# Nanobody variants against a bacterial DUF2750 domain-containing protein

Target, a DUF2750 domain-containing protein: MTKLTADIKANSELFVEETKDTQQVWGLCNEEGDWLSVDSSEFEESEVMPFWSNEADAAVHCVDEWAEFSAVMIPLDVFVEDWMITLAEDGVLVGLNWTAQLEGSEVEPSDVAKMYL

Starting nanobody, numbered sequentially along the chain: QVQLVESGGGLVQAGGSLRLSCAASGFTYRLDTDAWFRRAPGKEREFVAAIDILYGWTYYTDSVKGRFTISRDHAKNTVSLQMNSLRPEDTAVYYCARKRRAFGKLVAENFDYWGQGTRVTVSA

A model of the two together, with the target as the first chain:
């Protein structure tokens, strides 16, 4: 049963809480090794890569046009140390614990990394 | 700064085998993907094989599946391509490449670092 709600800020805080506990982050990846990203709703010409703090909350999105994707675990240290650097270099924003309706924050990778200091 | 240096190219008879090696220097990110591309005379570069660093997942273009094997030696920071059952159409300059992007298809445009290439010639 998901803990995600309509409260976007609470969902972002839950992301940090759960990942600190499990040391796991979940993204969507297909069999070709492509990680899902979408156009930013806030910033034209920007992309956002969404991540979830638990597998089930990521996996609910693997339907319809996203059926080719699966929830894949990323170790928290890799997420913070490697992914945030690479996404920042590519100008890609981070989505944190988006709801089943794909509503949620779009955060700069450097700001995400700061959440774990 | 990543540098990639290929070796192991040469002339080989059809049906034979050849092993290419790529020595990498510089920092390796756990999300990096190492790959081999090739360019045949008069043609554009095409993807051959890839291996991601973190998960060890491998990918191959259809024409080489079952004949070529990509592997990585973490201790030596090298990626290798074992090429078996070689055919004349495998004749090309083979390039080692590294993708540092978090996303994107396994196409040349998404690879950030490239070696100089090593020539493979497969005679009939």

Every structure and binding outcome here is a computer prediction, not a measurement.

## Step 1: A102S

The binder's A102, in CDR3, rests against target W83. How does A102S affect binding?

Result: Predicted binding is impaired, so the starting design remains the baseline. No reliable pose emerges, but a polar hydroxyl may be unwelcome beside the tryptophan ring.

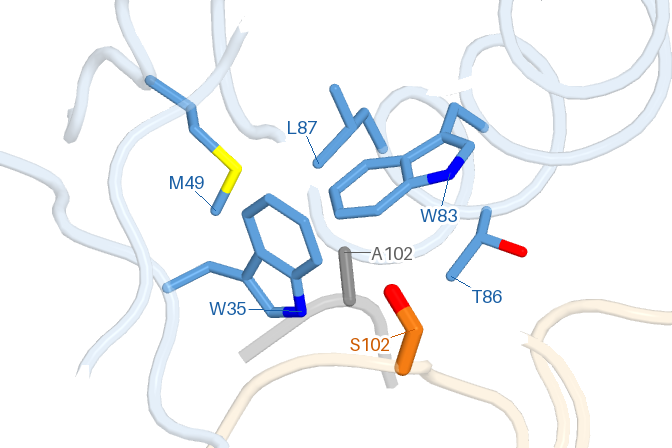
A102S laid onto the baseline pose, with the old side chain gray, the new one orange and target residues, including W83, blue. The close-ups each come from a single predicted structure, whose polar contacts are dashed; the description keeps to bonds found in a majority of the models.

## Step 2: A102S/K105R

In the binder's CDR3, A102 touches target W83 and K105 forms a salt bridge with target D34. Does A102S/K105R make a better binder?

Result: No, a far worse one is predicted, and its pose is uncertain. The drop exceeds that for A102S alone, suggesting that arginine replaces K105 poorly despite keeping the charge.

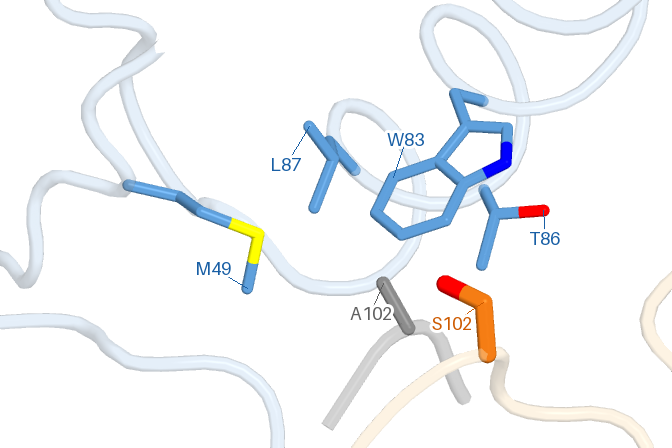
A102S with target M49, W83, T86 and L87.

## Step 3: Y29M/L31Q

In CDR1, binder Y29 lies against target D82, and L31 against target D82, W83 and T86. Is the binder worse after Y29M/L31Q?

Result: No, it is predicted to bind far better and becomes the baseline. M29 still meets D82, while Q31 touches D82 and W83 and hydrogen-bonds to T86 and the W83 backbone. Binder L54 also gains contact with target P75. The new hydrogen bonds may explain the gain, though neither mutation is tested alone.

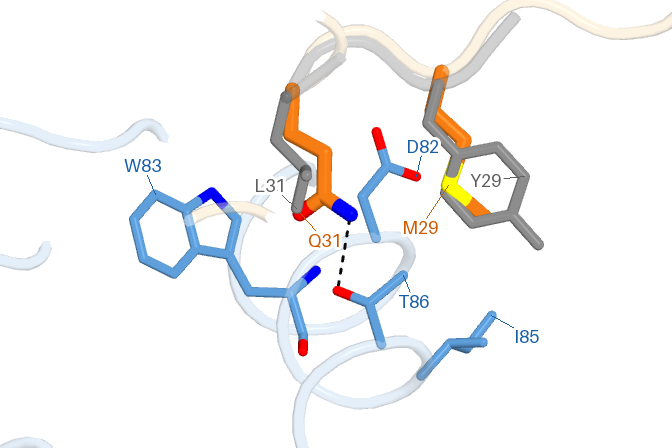
Y29M/L31Q with target D82, W83, I85 and T86.

## Step 4: Y55L

Binder Y55, in CDR2, sits against target W35 and V72 and hydrogen-bonds to the backbone of target M73. What does Y55L do to binding?

Result: Computed binding is greatly impaired, and the variant cannot be placed reliably. Leucine is hydrophobic but lacks the aromatic ring and hydroxyl, either of which may be needed here.

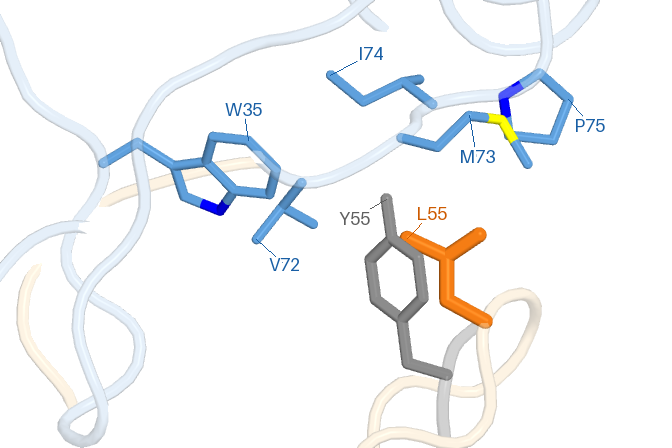
Y55L with target W35, V72 and M73.

## Step 5: Q31Y/A102K

Binder Q31 touches target D82 and hydrogen-bonds to W83 and T86. Binder A102 meets W83, and its backbone hydrogen-bonds to target W35. Does Q31Y/A102K improve the binder?

Result: No, it is predicted to be much worse, with no dependable pose. Both side chains grow and might crowd W83, but their effects cannot be separated.

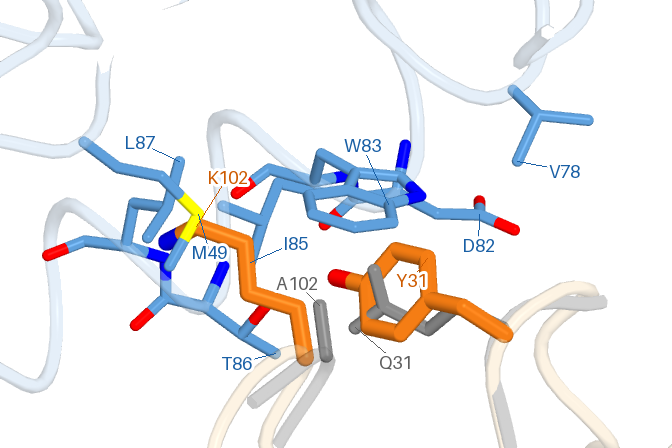
Q31Y/A102K laid onto the baseline pose, with target M49, D82, W83 and T86.

## Step 6: L54R/K105R

Binder L54, in CDR2, touches target P75, while K105 pairs with target D34. Is L54R/K105R worse than the baseline?

Result: Yes, modelled binding is far worse, and the pose is unresolved. L54R brings a charge to a nonpolar contact, and K105R is already suspect from step 2, so either could contribute.

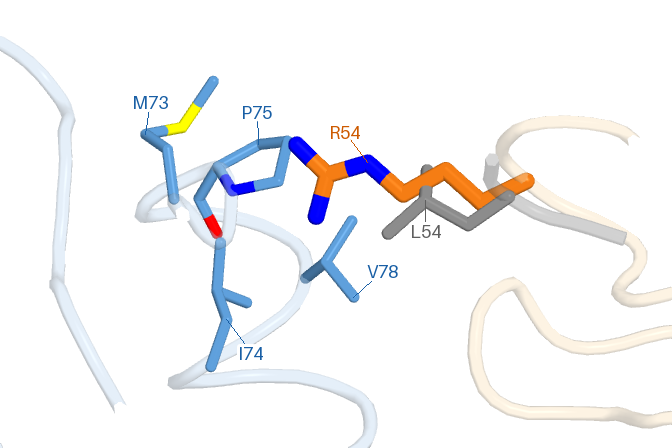
L54R laid onto the baseline pose, with target M73, I74, P75 and V78.

## Step 7: Y55V/Y59D

In CDR2, binder Y55 engages target W35, V72 and M73, and Y59 lies on target loop residues E32 and G33. How does Y55V/Y59D fare?

Result: Predicted binding falls sharply, leaving no trustworthy pose. Valine cannot supply tyrosine's ring or hydroxyl, and aspartate may be repelled by E32.

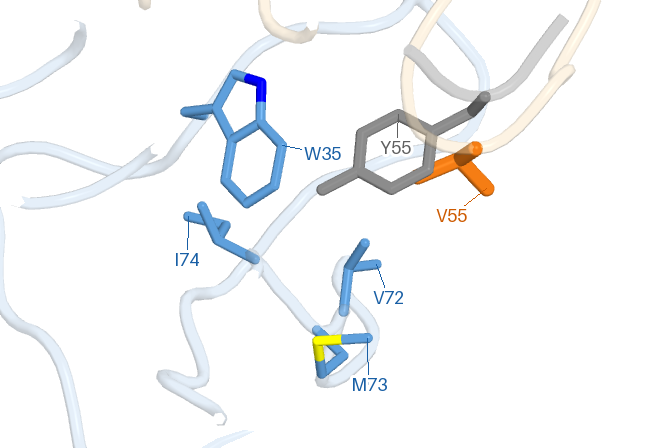
Y55V with target W35, V72, M73 and I74.

## Step 8: F103W

Binder F103, in CDR3, sits among target M49, L87, D90 and V92. Does F103W make a better binder?

Result: Yes, predicted binding improves, and F103W joins Y29M/L31Q in the baseline. W103 contacts target W35, M49, W83, T86 and L87 and hydrogen-bonds to D90. The larger ring probably fills this mostly hydrophobic site more fully, and its NH offers a donor that phenylalanine lacks.

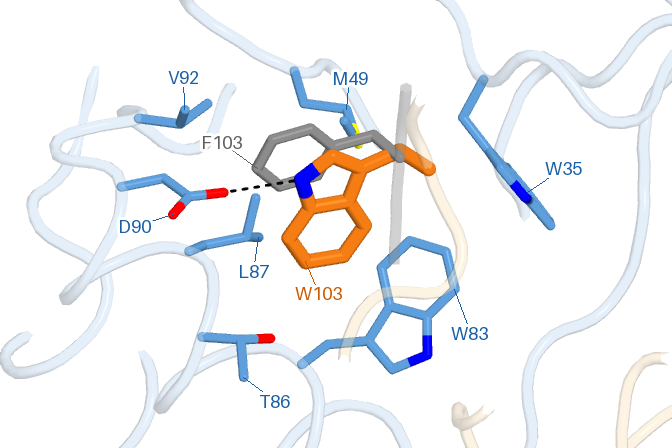
F103W with target W35, M49, W83, L87 and D90.

## Step 9: R30H/R100Q

Binder R30, in CDR1, forms salt bridges with target D77, E81 and D82 and touches V78. Binder R100, in CDR3, only grazes target T86. Is the binder worse after R30H/R100Q?

Result: Yes, it is expected to bind worse. H30 keeps the V78 contact and a backbone hydrogen bond to D82, but the salt bridges disappear, and binder L54 loses a contact with V78. Q100 still just brushes T86. Lost charge pairing is a plausible cause, though both mutations could matter.

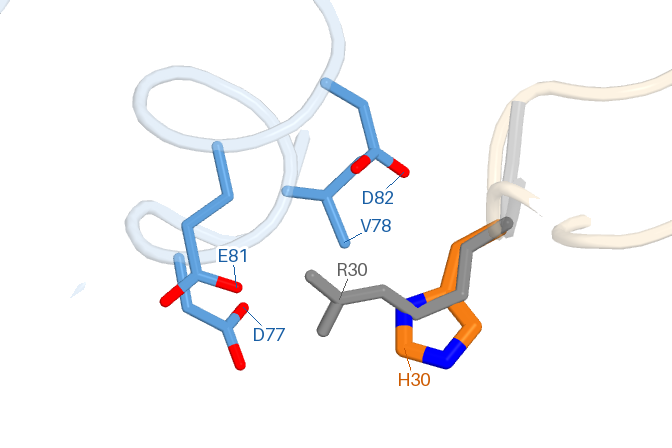
R30H with target D77, V78, E81 and D82.

## Step 10: M29Y/Q31H

Binder M29 now rests on target I85 and T86. Binder Q31 touches target D82 and W83 and hydrogen-bonds to T86 and the W83 backbone. What is the outcome of M29Y/Q31H?

Result: Computed binding improves, making this the baseline. Y29, the starting residue, spans D82, I85 and T86. H31 lies against D82, W83 and T86, keeping the hydrogen bond to T86 but not that to W83. Binder R30 also packs against D82. Broader coverage of this helix may outweigh the lost bond, with the credit going to the pair.

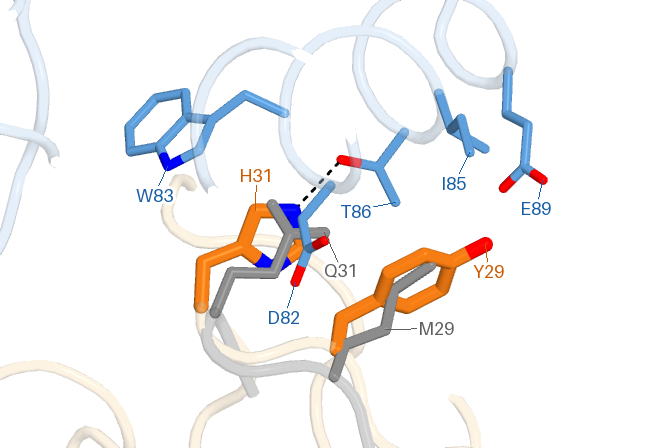
M29Y/Q31H with target D82, W83, I85 and T86.

## Step 11: Y55T

Binder Y55 still contacts target W35 and V72 and hydrogen-bonds to the M73 backbone. Does Y55T improve on the baseline?

Result: No, predicted binding is far worse. T55 merely skims V72, and binder L54 loses target V78. Binder Y59 gains a hydrogen bond to the target G33 backbone, and A102 gains contact with W35, without making up the loss. Together with Y55L, this suggests that neither a short hydroxyl-bearing side chain nor an aliphatic one replaces tyrosine.

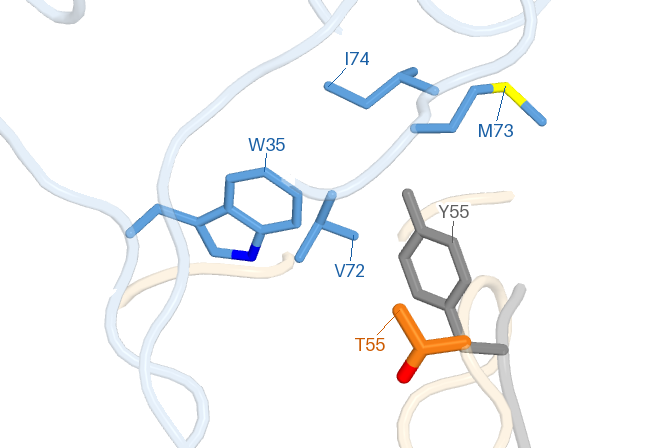
Y55T with target W35, V72, M73 and I74.

## Step 12: R30E

Binder R30 pairs with target D77, E81 and D82 and leans on V78. Does R30E leave the binder worse than the baseline?

Result: Yes, modelled binding is worse. E30 retains the V78 contact and its backbone hydrogen bond to D82, but the salt bridges go, as does binder L54's contact with V78. As in step 9, the acidic patch appears to prefer a positive partner.

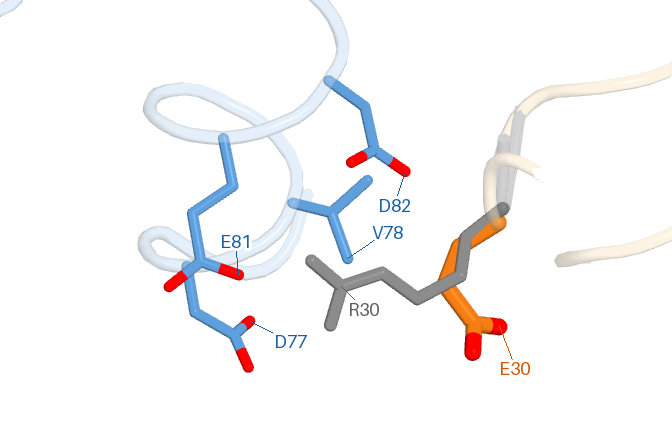
R30E with target D77, V78, E81 and D82.

## Step 13: Y29P/K105N

Binder Y29 covers target D82, I85 and T86, and K105 forms a salt bridge with target D34. How does binding respond to Y29P/K105N?

Result: It is predicted to be severely impaired. P29 makes no lasting target contact, and N105 hardly reaches D34. Binder R30 also loses its salt bridge to target D77, its V78 contact and its backbone hydrogen bond to D82. Proline may distort CDR1 while asparagine removes a charge pair from CDR3.

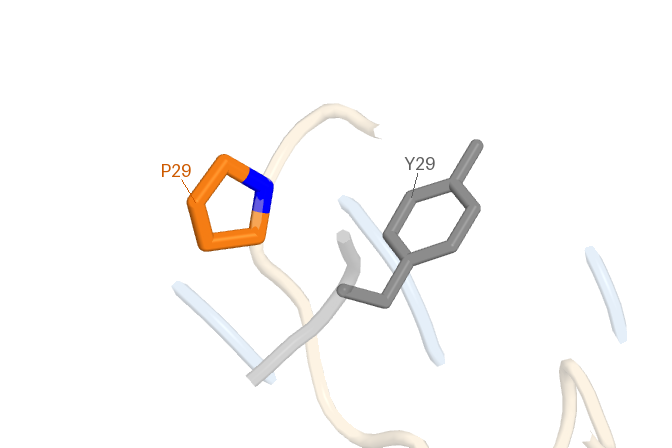
Y29P, with the baseline binder laid onto the variant's pose and no target residue near enough to draw.

## Step 14: Y59K/R101H

Binder Y59 lies on target E32 and G33, and R101, in CDR3, forms a salt bridge with target D90. Does Y59K/R101H give a better binder?

Result: No, a much worse one is predicted. K59 gains a salt bridge with E32 but leaves G33. H101 touches target T86 and D90, with a hydrogen bond replacing the D90 salt bridge. Binder K105 also loses its bridge to target D34. The new charge pair seemingly cannot repay these losses.

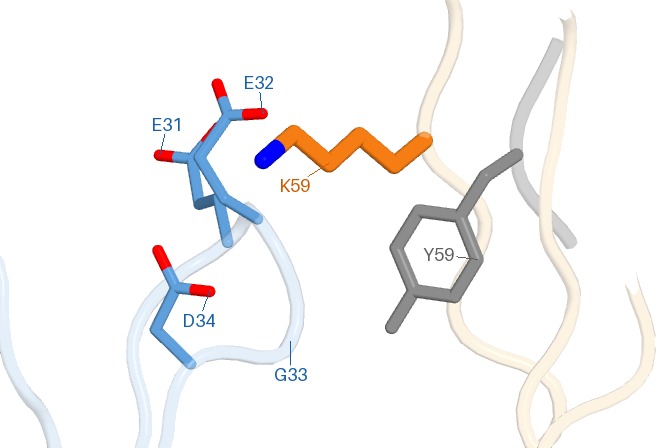
Y59K with target E31, E32, G33 and D34.

## Step 15: R100H

In this baseline, binder R100 forms a salt bridge with target E89. Is the binder worse after R100H?

Result: No, it is predicted to bind about the same, and the baseline keeps R100. H100 has only glancing contact with target T86 and E89, so this salt bridge probably contributes little.

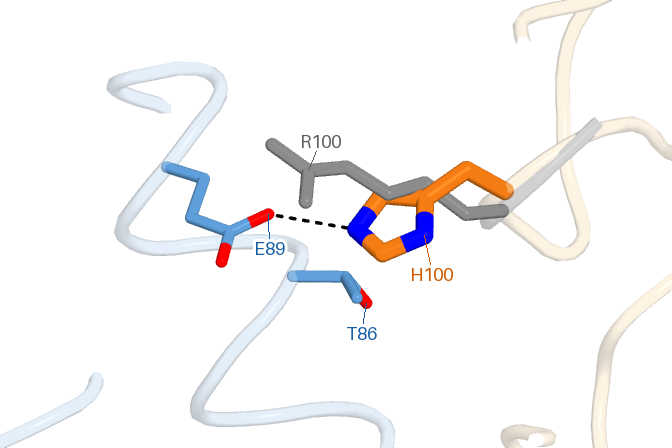
R100H with target T86 and E89.

## Which design ranks highest?

The design from step 10 ranks highest: QVQLVESGGGLVQAGGSLRLSCAASGFTYRHDTDAWFRRAPGKEREFVAAIDILYGWTYYTDSVKGRFTISRDHAKNTVSLQMNSLRPEDTAVYYCARKRRAWGKLVAENFDYWGQGTRVTVSA

It differs from the start by L31H/F103W and is predicted to bind far better, with a confidently modelled interface.

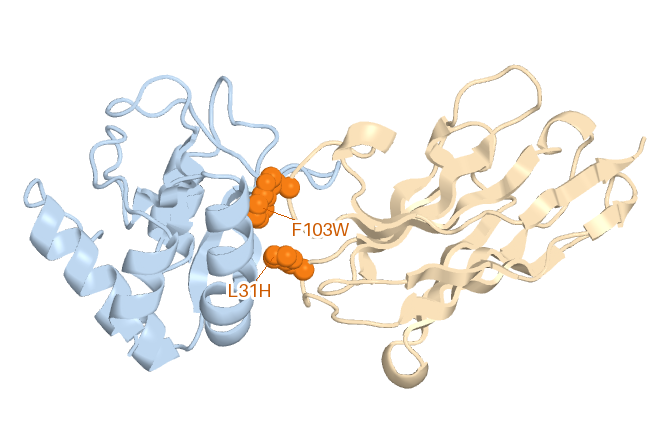
The whole final complex, with the target pale blue, the binder pale orange and side chains that differ from the start as orange spheres.

## What does this target want from a binder?

The predictions favor aromatic side chains that can also form hydrogen bonds. The clearest cases are binder Y55, against target W35, V72 and the M73 backbone, and binder W103, among target M49, W83, L87 and D90. Along the target helix from D82 to T86, they favor binder Y29 paired with a hydrogen-bonding H31.

They also favor positive charges facing the target's acids, especially binder R30 at D77, E81 and D82. Binder R101 at D90 and K105 at D34 look useful, as do the packing residues L54 and Y59, though that evidence comes from paired mutations. Binder position 100 tolerates histidine.

In the binder, the predictions argue against smaller, nonaromatic residues at 55, loss of the positive charge at 30, and serine in place of the small, nonpolar A102. Less certainly, they disfavor proline at 29, tyrosine at 31, lysine at 102 and arginine at 105.